The target is a type II toxin-antitoxin system RelE/ParE family toxin from Roseburia inulinivorans.

Target sequence: MFKIIFYEDKNGKCELQRYLIELKRKADNGNKNARINLNKIVAYIDMLEEMGTRIGEPITKHLYGEIWELRPQGNRILYAYYENDTFILLHHFKKKTRKTPKRELEKAVNNLQDYRERMEK

Starting nanobody, numbered sequentially rather than by an antibody scheme: QVQLQESGGGLVQAGGSLRLSCAASGSTFIILYMGWYRQAPGKEREFVAGIDEDDDPYYADSVKGRFTISRDNDTVYLQMNSLKPEDTAVYYCAALLSFEDLGGLIKLYWGQGTQVTVSS

Predicted starting complex, target first:
């Protein structure tokens, strides 16, 4: 079992949490695609919590350095292992291409650095 | 309620072939992912091959070119060729299933495993 942490920026904002809240609102109002999308994201996070990176492709994939990617259909969640059996969910984006755009990777790297700096104080 | 029924394991000589199958049954569901994992004594369970909802296959490096995953409806197959003693393990089927009738529940299910033994 692993622990899952959602990254929050210095202002306390978590883009992934905001996205999930909006998906839930749409799903509760009868949007079937939002319900499926929400349930896939939750299920993929649960699999990461249970098995970590050993669940394999196509569920998760190593990208660059410390950055890994969860691959729920239509969405990508970039994450990293931190310490003490903990994964940090760093950045979310909607999939538009097969390869992860460089700027999304850079965002995740920057968020991991920001998290480390704030937690080491 | 959901059952994953594995078959096709057994004893085979090195260089031989086996075909594993896994049928998902029970409630009405949509298959989002099916995969094969294996566990040798004293080791952790490891990914072998998987197939997504678009029928795109994925393989661990150790089995690429020797194993082929395919799916026909609710049944996934693993064709294992050029088997090596290192392939000896219990092979587990996994299925990620979606249940629209249960509010869109999505859950990962595991089979009980089938033994594959490759002798020298």
């Amino acid at each position: 079992m692993f622990k899952i942490i959602f990254y929050e920026d210095k202002n306390g904002k978590c883009e992934l949490q905001r996205y999930l809240i909006e998906l839930k609102r749409k799903a509760d109002n009868g949007n079937k695609n939002a319900r499926i999308n929400l349930n896939k994201i939750v299920a993929y996070i649960d699999m990461l919590e249970e098995m970590g990176t050993r669940i394999g492709e196509p569920i998760t994939k190593h990208l660059y350095g410390e950055i890994w990617e969860l691959r729920p259909q239509g969405n990508r969640i970039l994450y990293a292992y931190y310490e003490n059996d903990t994964f940090i969910l760093l950045h979310h984006f909607k999939k538009k291409t097969r390869k992860t755009p460089k700027r999304e990777l850079e965002k995740a790297v920057n968020n991991l650095q920001d998290y480390r700096e704030r937690m080491e104080k | 309620q959901v059952q994953l029924q594995e078959s096709g394991g057994g004893l085979v000589q090195a260089g031989g072939s086996l075909r594993l199958s896994c049928a998902a049954s029970g409630s009405t569901f949509i298959i989002l992912y099916m995969g094969w994992y294996r566990q040798a004594p004293g080791k952790e369970r490891e990914f072998v091959a998987g197939i997504d909802e678009d029928d795109d296959p994925y393989y661990a490096d150790s089995v690429k070119g020797r194993f082929t995953i395919s799916r026909d409806n609710d049944t996934v197959y693993l064709q294992m060729n050029s088997l090596k003693p290192e392939d000896t393990a219990v092979y587990y089927c996994a299925a990620l299933l979606s249940f629209e009738d249960l509010g869109g529940l999505i859950k990962l299910y595991w089979g009980q495993g089938t033994q594959v033994t490759v002798s020298s």

All structures and binding changes described here are computational predictions, not experimental observations.

## Trial 1: L32D/K107E

L32D/K107E came out behind the starting design in the prediction. In the binder's CDR1, Leu32 had packed against target Lys40, whereas Asp32 hardly reached it. Position 107 in CDR3 had no steady contact either way. Leucine may suit the hydrocarbon stem of a lysine better than a short acid does, though the mutations were not separated. The starting design remained the reference.

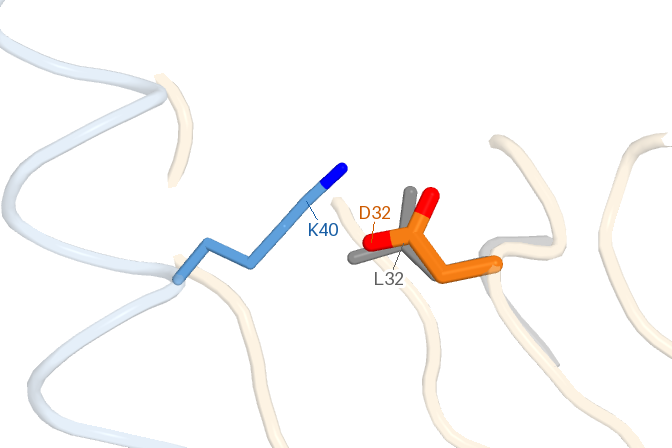
L32D beside target Lys40, with the old side chain gray, the new one orange and target residues blue. In every panel, a dashed line is a polar contact in that particular model; the text counts only contacts that most of the models share.

## Trial 2: G104D/I106V

G104D/I106V was predicted to bind more tightly and became the reference. In CDR3, Gly104 had offered only a backbone hydrogen bond to target Asn39. Asp104 kept it, packed against target Lys32, Arg35 and Ile36, and formed a salt bridge with Arg35. Val106 covered target Asn39, Lys40 and Ala43 just as isoleucine had. An acid facing a basic stretch of helix is a plausible explanation, but the gain belongs to the pair.

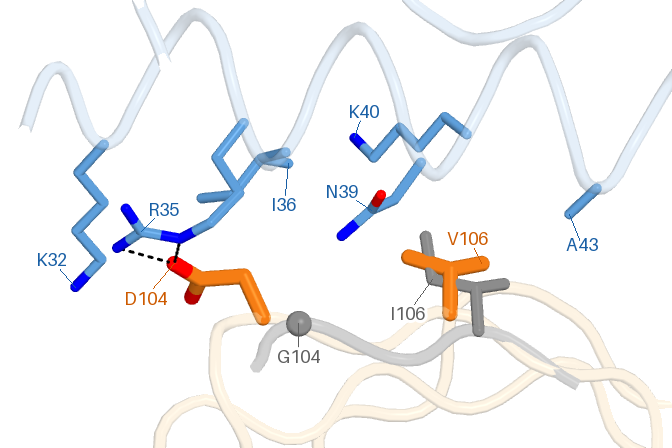
G104D and I106V with target Lys32, Arg35, Ile36, Asn39, Lys40 and Ala43.

## Trial 3: G103T

G103T scored below the reference and was dropped. The backbone of CDR3 Gly103 had hydrogen-bonded to target Arg35, while Thr103 only grazed Arg35 and Asn39. Glycine allows backbone angles that are difficult for other residues, and the loop may rely on that freedom.

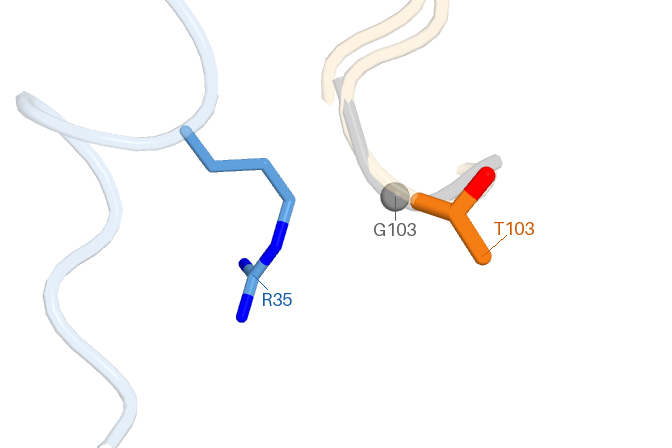
G103T next to target Arg35.

## Trial 4: D56N

With D56N, the design came out ahead in the prediction, and the mutation was carried forward. Neither residue at this CDR2 position made a steady target contact. Elsewhere, binder framework Arg45 began packing on target Met51. Removing a negative charge may have helped indirectly, but the contacts give no clear reason.

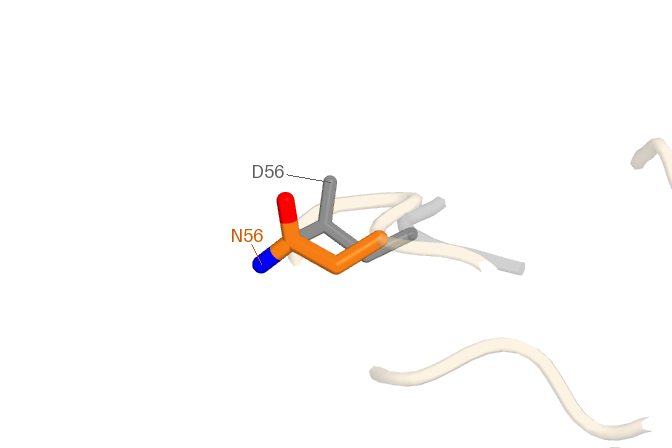
D56N, with no target residue near enough to be drawn.

## Trial 5: Y58S/D104N

Y58S/D104N was predicted to bind far worse, leaving the reference unchanged. CDR2 Tyr58 had lain against target Glu57 and Pro58, and binder Asp104 had paired with target Arg35. The variant lacked both the ring and the charge, and no reliable bound arrangement emerged, so neither its contacts nor the blame could be assigned.

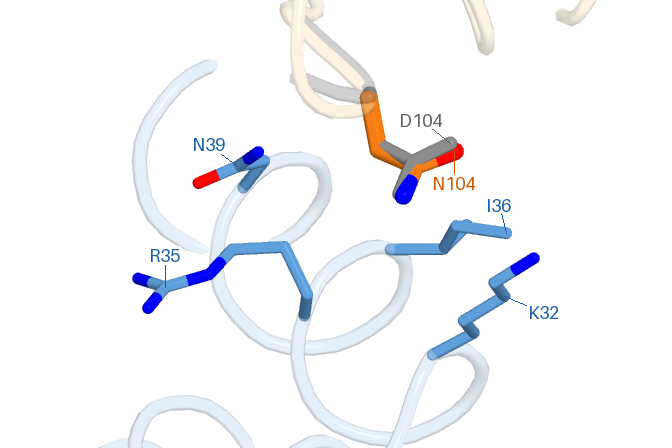
D104N with target Lys32, Arg35, Ile36 and Asn39.

## Trial 6: L32F/Y58F

The prediction put L32F/Y58F behind the reference, and it was not kept. Binder Phe32 still packed on target Lys40, and binder Phe58 on target Glu57 and Pro58. The losses lay elsewhere, including the Arg45 contact and a backbone hydrogen bond between framework Phe47 and target Arg54. Extra bulk at 32 or the missing hydroxyl at 58 may have shifted the fit.

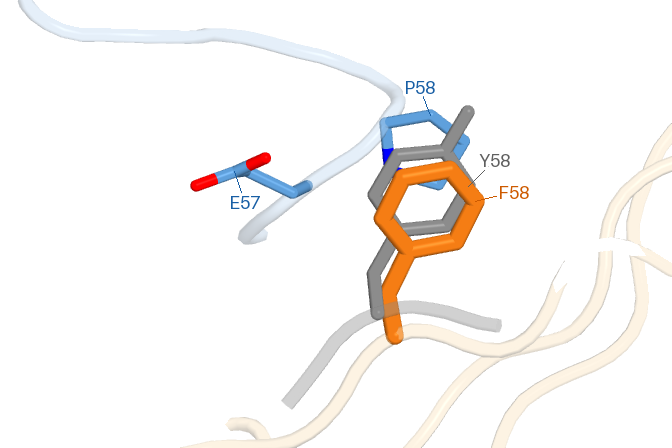
Y58F against target Glu57 and Pro58.

## Trial 7: Y33V/Y58L

Y33V/Y58L scored far below the reference and was discarded. CDR1 Tyr33 had covered target Pro58 and Ile59, but the shorter valine reached only Pro58. Binder Leu58 retained the tyrosine's partners. Although binder Glu53 gained a salt bridge with target Lys40 and a hydrogen bond to target Tyr44, these apparently could not make up for losing both rings. Aromatic faces pack well against proline, which may be why this target loop suited them.

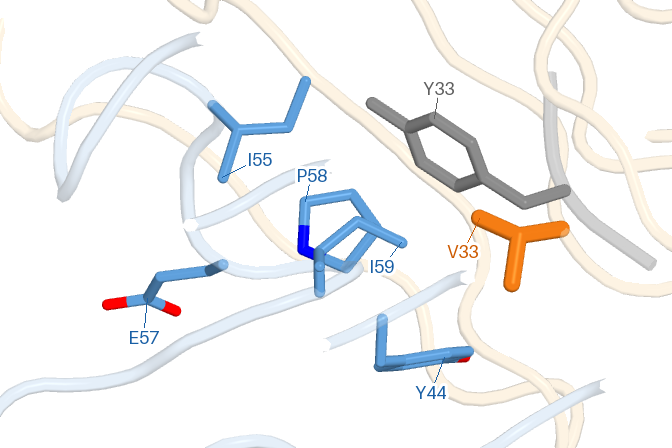
Y33V with target Tyr44, Ile55, Glu57, Pro58 and Ile59.

## Trial 8: Y58L/L108G

Y58L/L108G was predicted to bind much more weakly, so the reference stood. CDR3 Leu108 had packed on target Met47, and glycine has no side chain to do that job. Losing it along with the Tyr58 ring plausibly weakened two separate patches, but the modelled complex was too uncertain to show new contacts.

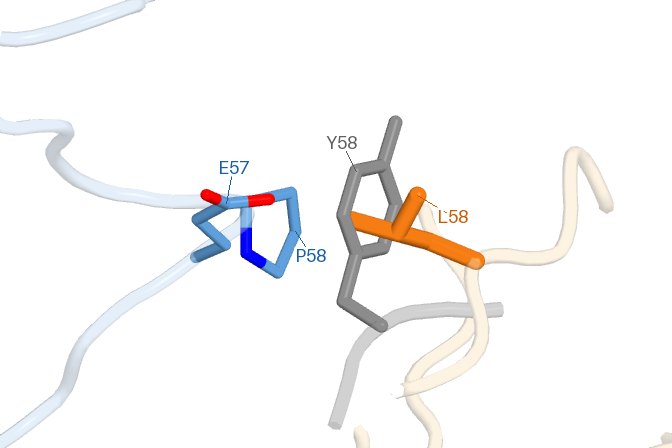
Y58L beside target Glu57 and Pro58.

## Trial 9: Y58W/V106T

Y58W/V106T came out behind in the prediction and was set aside. Binder Trp58 still met target Glu57 and Pro58. Thr106 kept target Asn39 and Ala43 but lost Lys40, and the Phe47 backbone bond also disappeared. Threonine resembles valine with a hydroxyl in place of a methyl, which may suit this packing site less well, though the larger ring at 58 could equally be responsible.

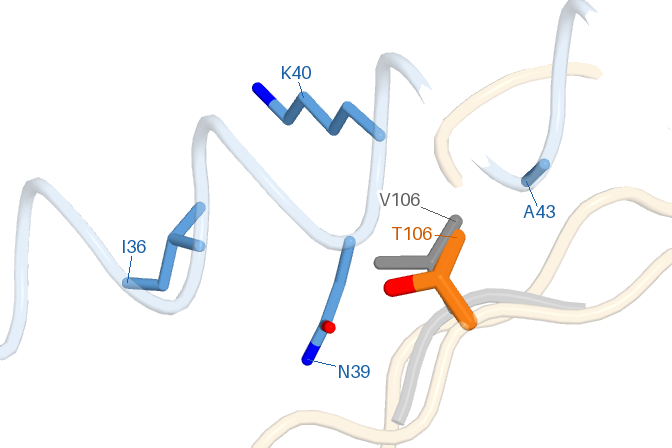
V106T with target Ile36, Asn39, Lys40 and Ala43.

## Trial 10: Y58R

Y58R alone scored far below the reference and was rejected. Binder Arg58 packed on target Glu57 and Pro58, as tyrosine had, and even added a salt bridge with Glu57. Salt bridges often yield little once the cost of shedding water is paid. The result suggests that a flat, rigid ring matters more here than a complementary charge.

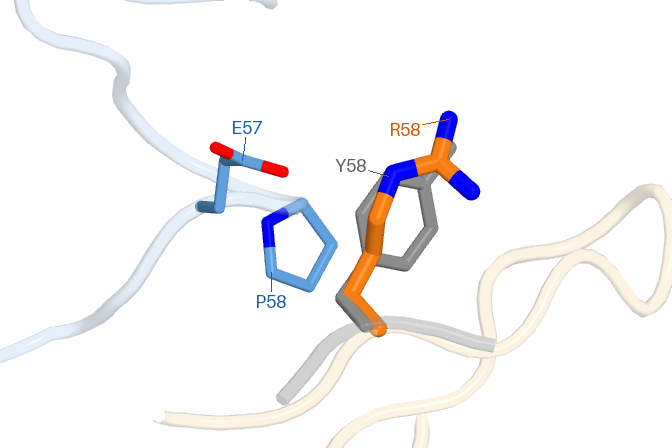
Y58R facing target Glu57 and Pro58.

## Trial 11: L96F

Predicted binding was far weaker with L96F, and leucine stayed. CDR3 Leu96 had packed on target Tyr44 and Met47, and phenylalanine extended this to Ala43 and Ile59. Meanwhile, the framework lost the Arg45 packing on target Met51 and the Phe47 backbone bond to target Arg54. The larger side chain may have propped the surfaces apart, gaining local contact at the expense of overall fit.

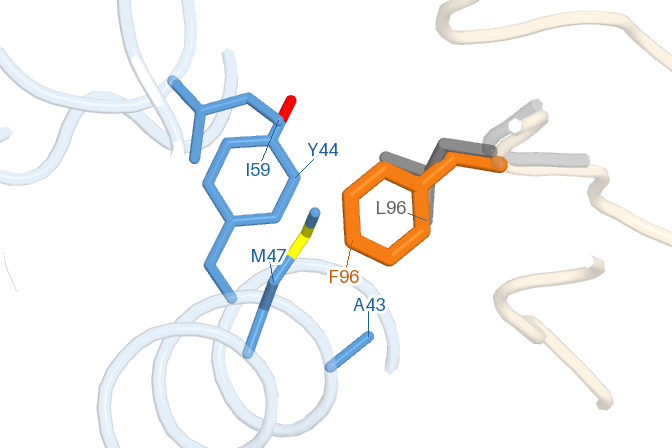
L96F among target Ala43, Tyr44, Met47 and Ile59.

## Trial 12: Y33K/L108F

Y33K/L108F fell far behind in the prediction and was not adopted. Binder Lys33 kept the packing on target Pro58 and Ile59 and added a hydrogen bond to target Tyr44, while Phe108 stayed on target Met47. However, binder Leu96 lost Met47, and the same Arg45 and Phe47 interactions vanished. A charge in a hydrophobic patch, crowding around Met47, or both could account for this.

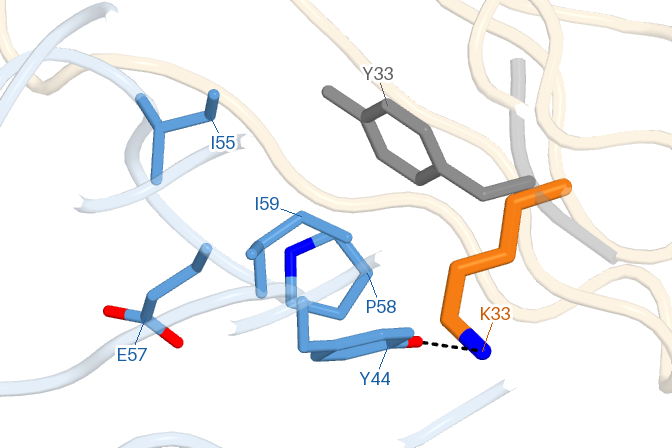
Y33K with target Tyr44, Ile55, Glu57, Pro58 and Ile59.

## Trial 13: Y33F/Y58T

Y33F/Y58T was predicted to bind much worse, and the reference was retained. Binder Phe33 held target Pro58 but lost Ile59, while Thr58 held target Glu57 but lost Pro58. The Arg45 and Phe47 interactions went too, despite binder Glu53 gaining a salt bridge with target Lys40. Thinner coverage of the target loop is a likely explanation.

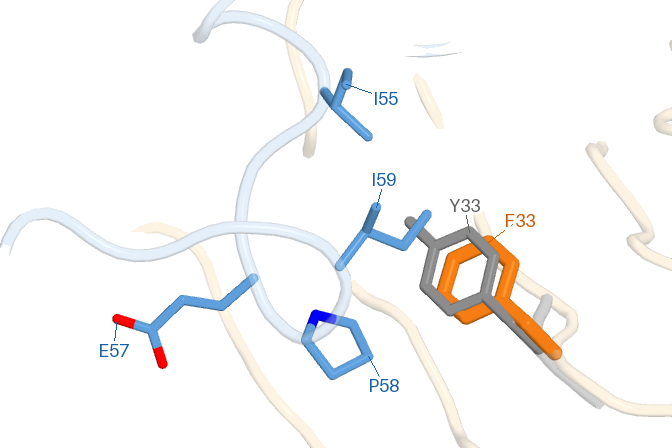
Y33F with target Ile55, Glu57, Pro58 and Ile59.

## Trial 14: Y58T/G103N

Y58T/G103N scored far below the reference and went no further. Binder Gly103, only marginally in contact in this reference, gave way to an asparagine that packed on and hydrogen-bonded to target Arg35. Thr58 again missed target Pro58, and the Phe47 backbone bond was lost. The new bond apparently could not offset the missing ring, the reduced loop flexibility, or both.

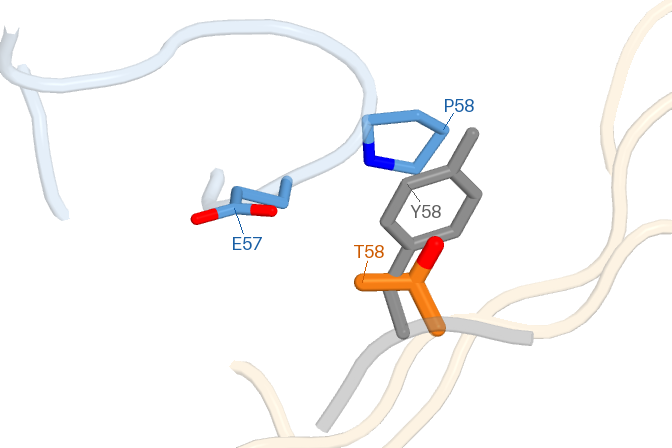
Y58T beside target Glu57 and Pro58.

## Trial 15: Y33F

On its own, Y33F came out far behind in the prediction, so tyrosine stayed. Binder Phe33 packed on target Pro58 and Ile59 just as Tyr33 had, leaving the drop unexplained by contacts. Since only the hydroxyl was removed, that group seems important, perhaps for positioning the ring. Its absence may also have contributed in the earlier variants at 33.

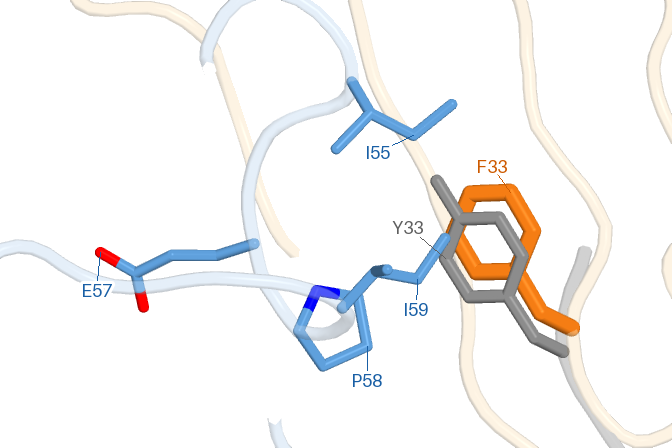
Y33F near target Ile55, Glu57, Pro58 and Ile59.

## Trial 16: D104K

D104K was predicted to bind far more weakly and was not kept. Binder Lys104 preserved the backbone bond to target Asn39 and packing on Arg35 and Ile36, but lost the Arg35 salt bridge and the Lys32 contact. Binder Glu100 also lost its salt bridge with target Lys32. Repulsion from these two basic residues is a reasonable inference, supporting an acid at 104.

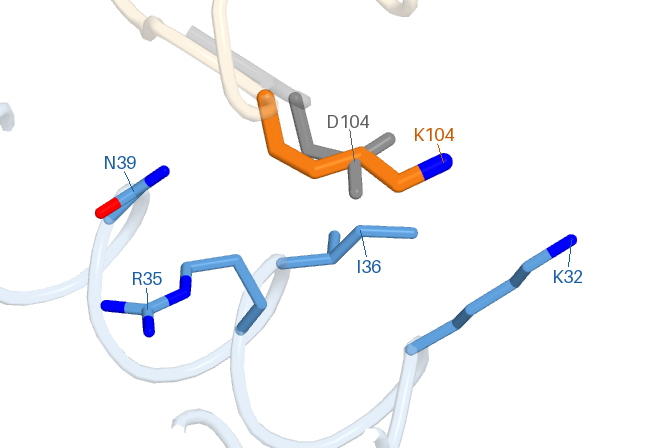
D104K with target Lys32, Arg35, Ile36 and Asn39.

## Trial 17: S98L/E100P

S98L/E100P scored far above the reference and replaced it. In CDR3, Ser98 had made no steady contact, whereas Leu98 packed on target Ile36. Pro100 gave up the glutamate's salt bridge and only brushed target Lys32. Leucine may have supplied useful hydrophobic burial while proline stiffened the loop, but neither mutation was tried alone.

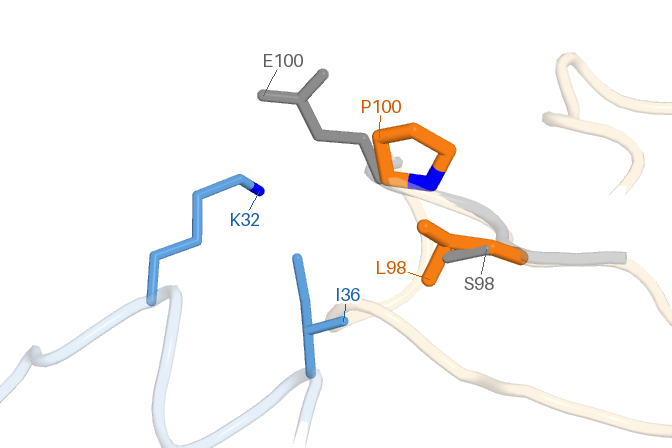
S98L and E100P with target Lys32 and Ile36.

## Trial 18: L96W/V106L

L96W/V106L was predicted to bind far worse, and the reference held. Binder Leu96 had fitted against target Tyr44 and Met47, and Val106 against target Asn39, Lys40 and Ala43. With both enlarged, the model found no dependable binding pose. Crowding would agree with the L96F result, although the contribution of Leu106 is unknown.

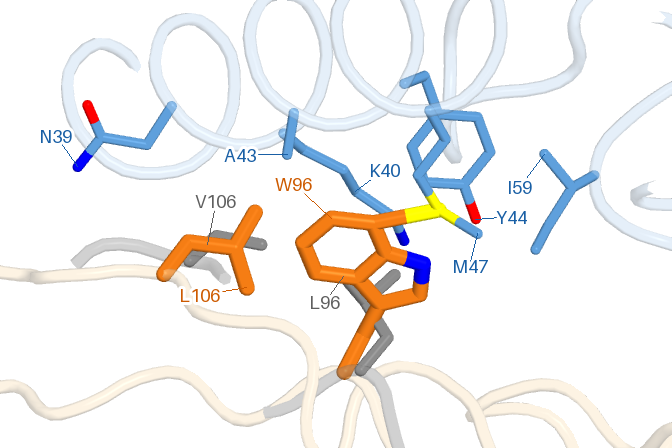
L96W and V106L with target Asn39, Lys40, Ala43, Tyr44, Met47 and Ile59.

## What the predictions favor

The best design came from trial 17 and carried D56N/S98L/E100P/G104D/I106V. It scored far above the start, with a confidently predicted interface.

Final sequence: QVQLQESGGGLVQAGGSLRLSCAASGSTFIILYMGWYRQAPGKEREFVAGIDEDDNPYYADSVKGRFTISRDNDTVYLQMNSLKPEDTAVYYCAALLLFPDLGDLVKLYWGQGTQVTVSS

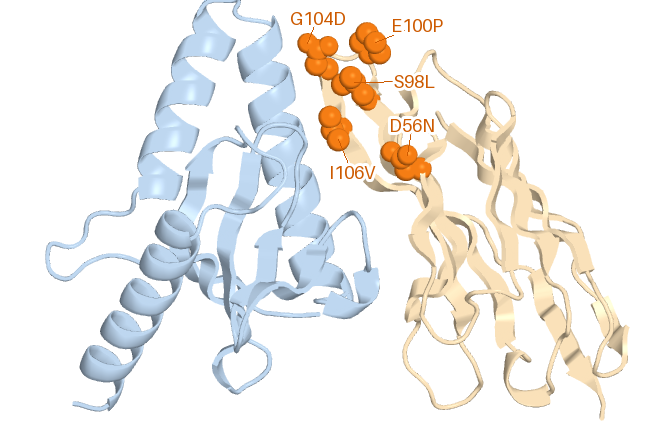
The whole final complex, with the target pale blue, the binder pale orange and side chains that differ from the start as orange spheres.

Along the target's helical face, the predictions favor an acid at binder position 104, which in the final model bridged both Lys32 and Arg35. Beside it, they favor modest aliphatic side chains: Leu98 on target Ile36, Val106 on Asn39, Lys40 and Ala43, Leu32 on Lys40, Leu96 on Tyr44 and Met47, and Leu108 on Met47. Binder Gly103 is worth retaining, as are Pro100 together with Leu98, and Asn56 despite its unexplained benefit.

At the target's Glu57–Ile59 loop, the predictions favor tyrosine at both binder positions 33 and 58. Every variant replacing either scored lower, though most included a second mutation. Framework Tyr37, Glu44, Arg45, Phe47 and Trp110 completed the interface around target Glu50 to Gly56, but were never varied.

The changes to avoid are positive charge at binder positions 58 or 104, aromatic bulk at 96, and removal of the Tyr33 hydroxyl. An added contact or salt bridge did not by itself mean better predicted binding, and designs that lost the backbone bond between binder Phe47 and target Arg54 consistently scored lower.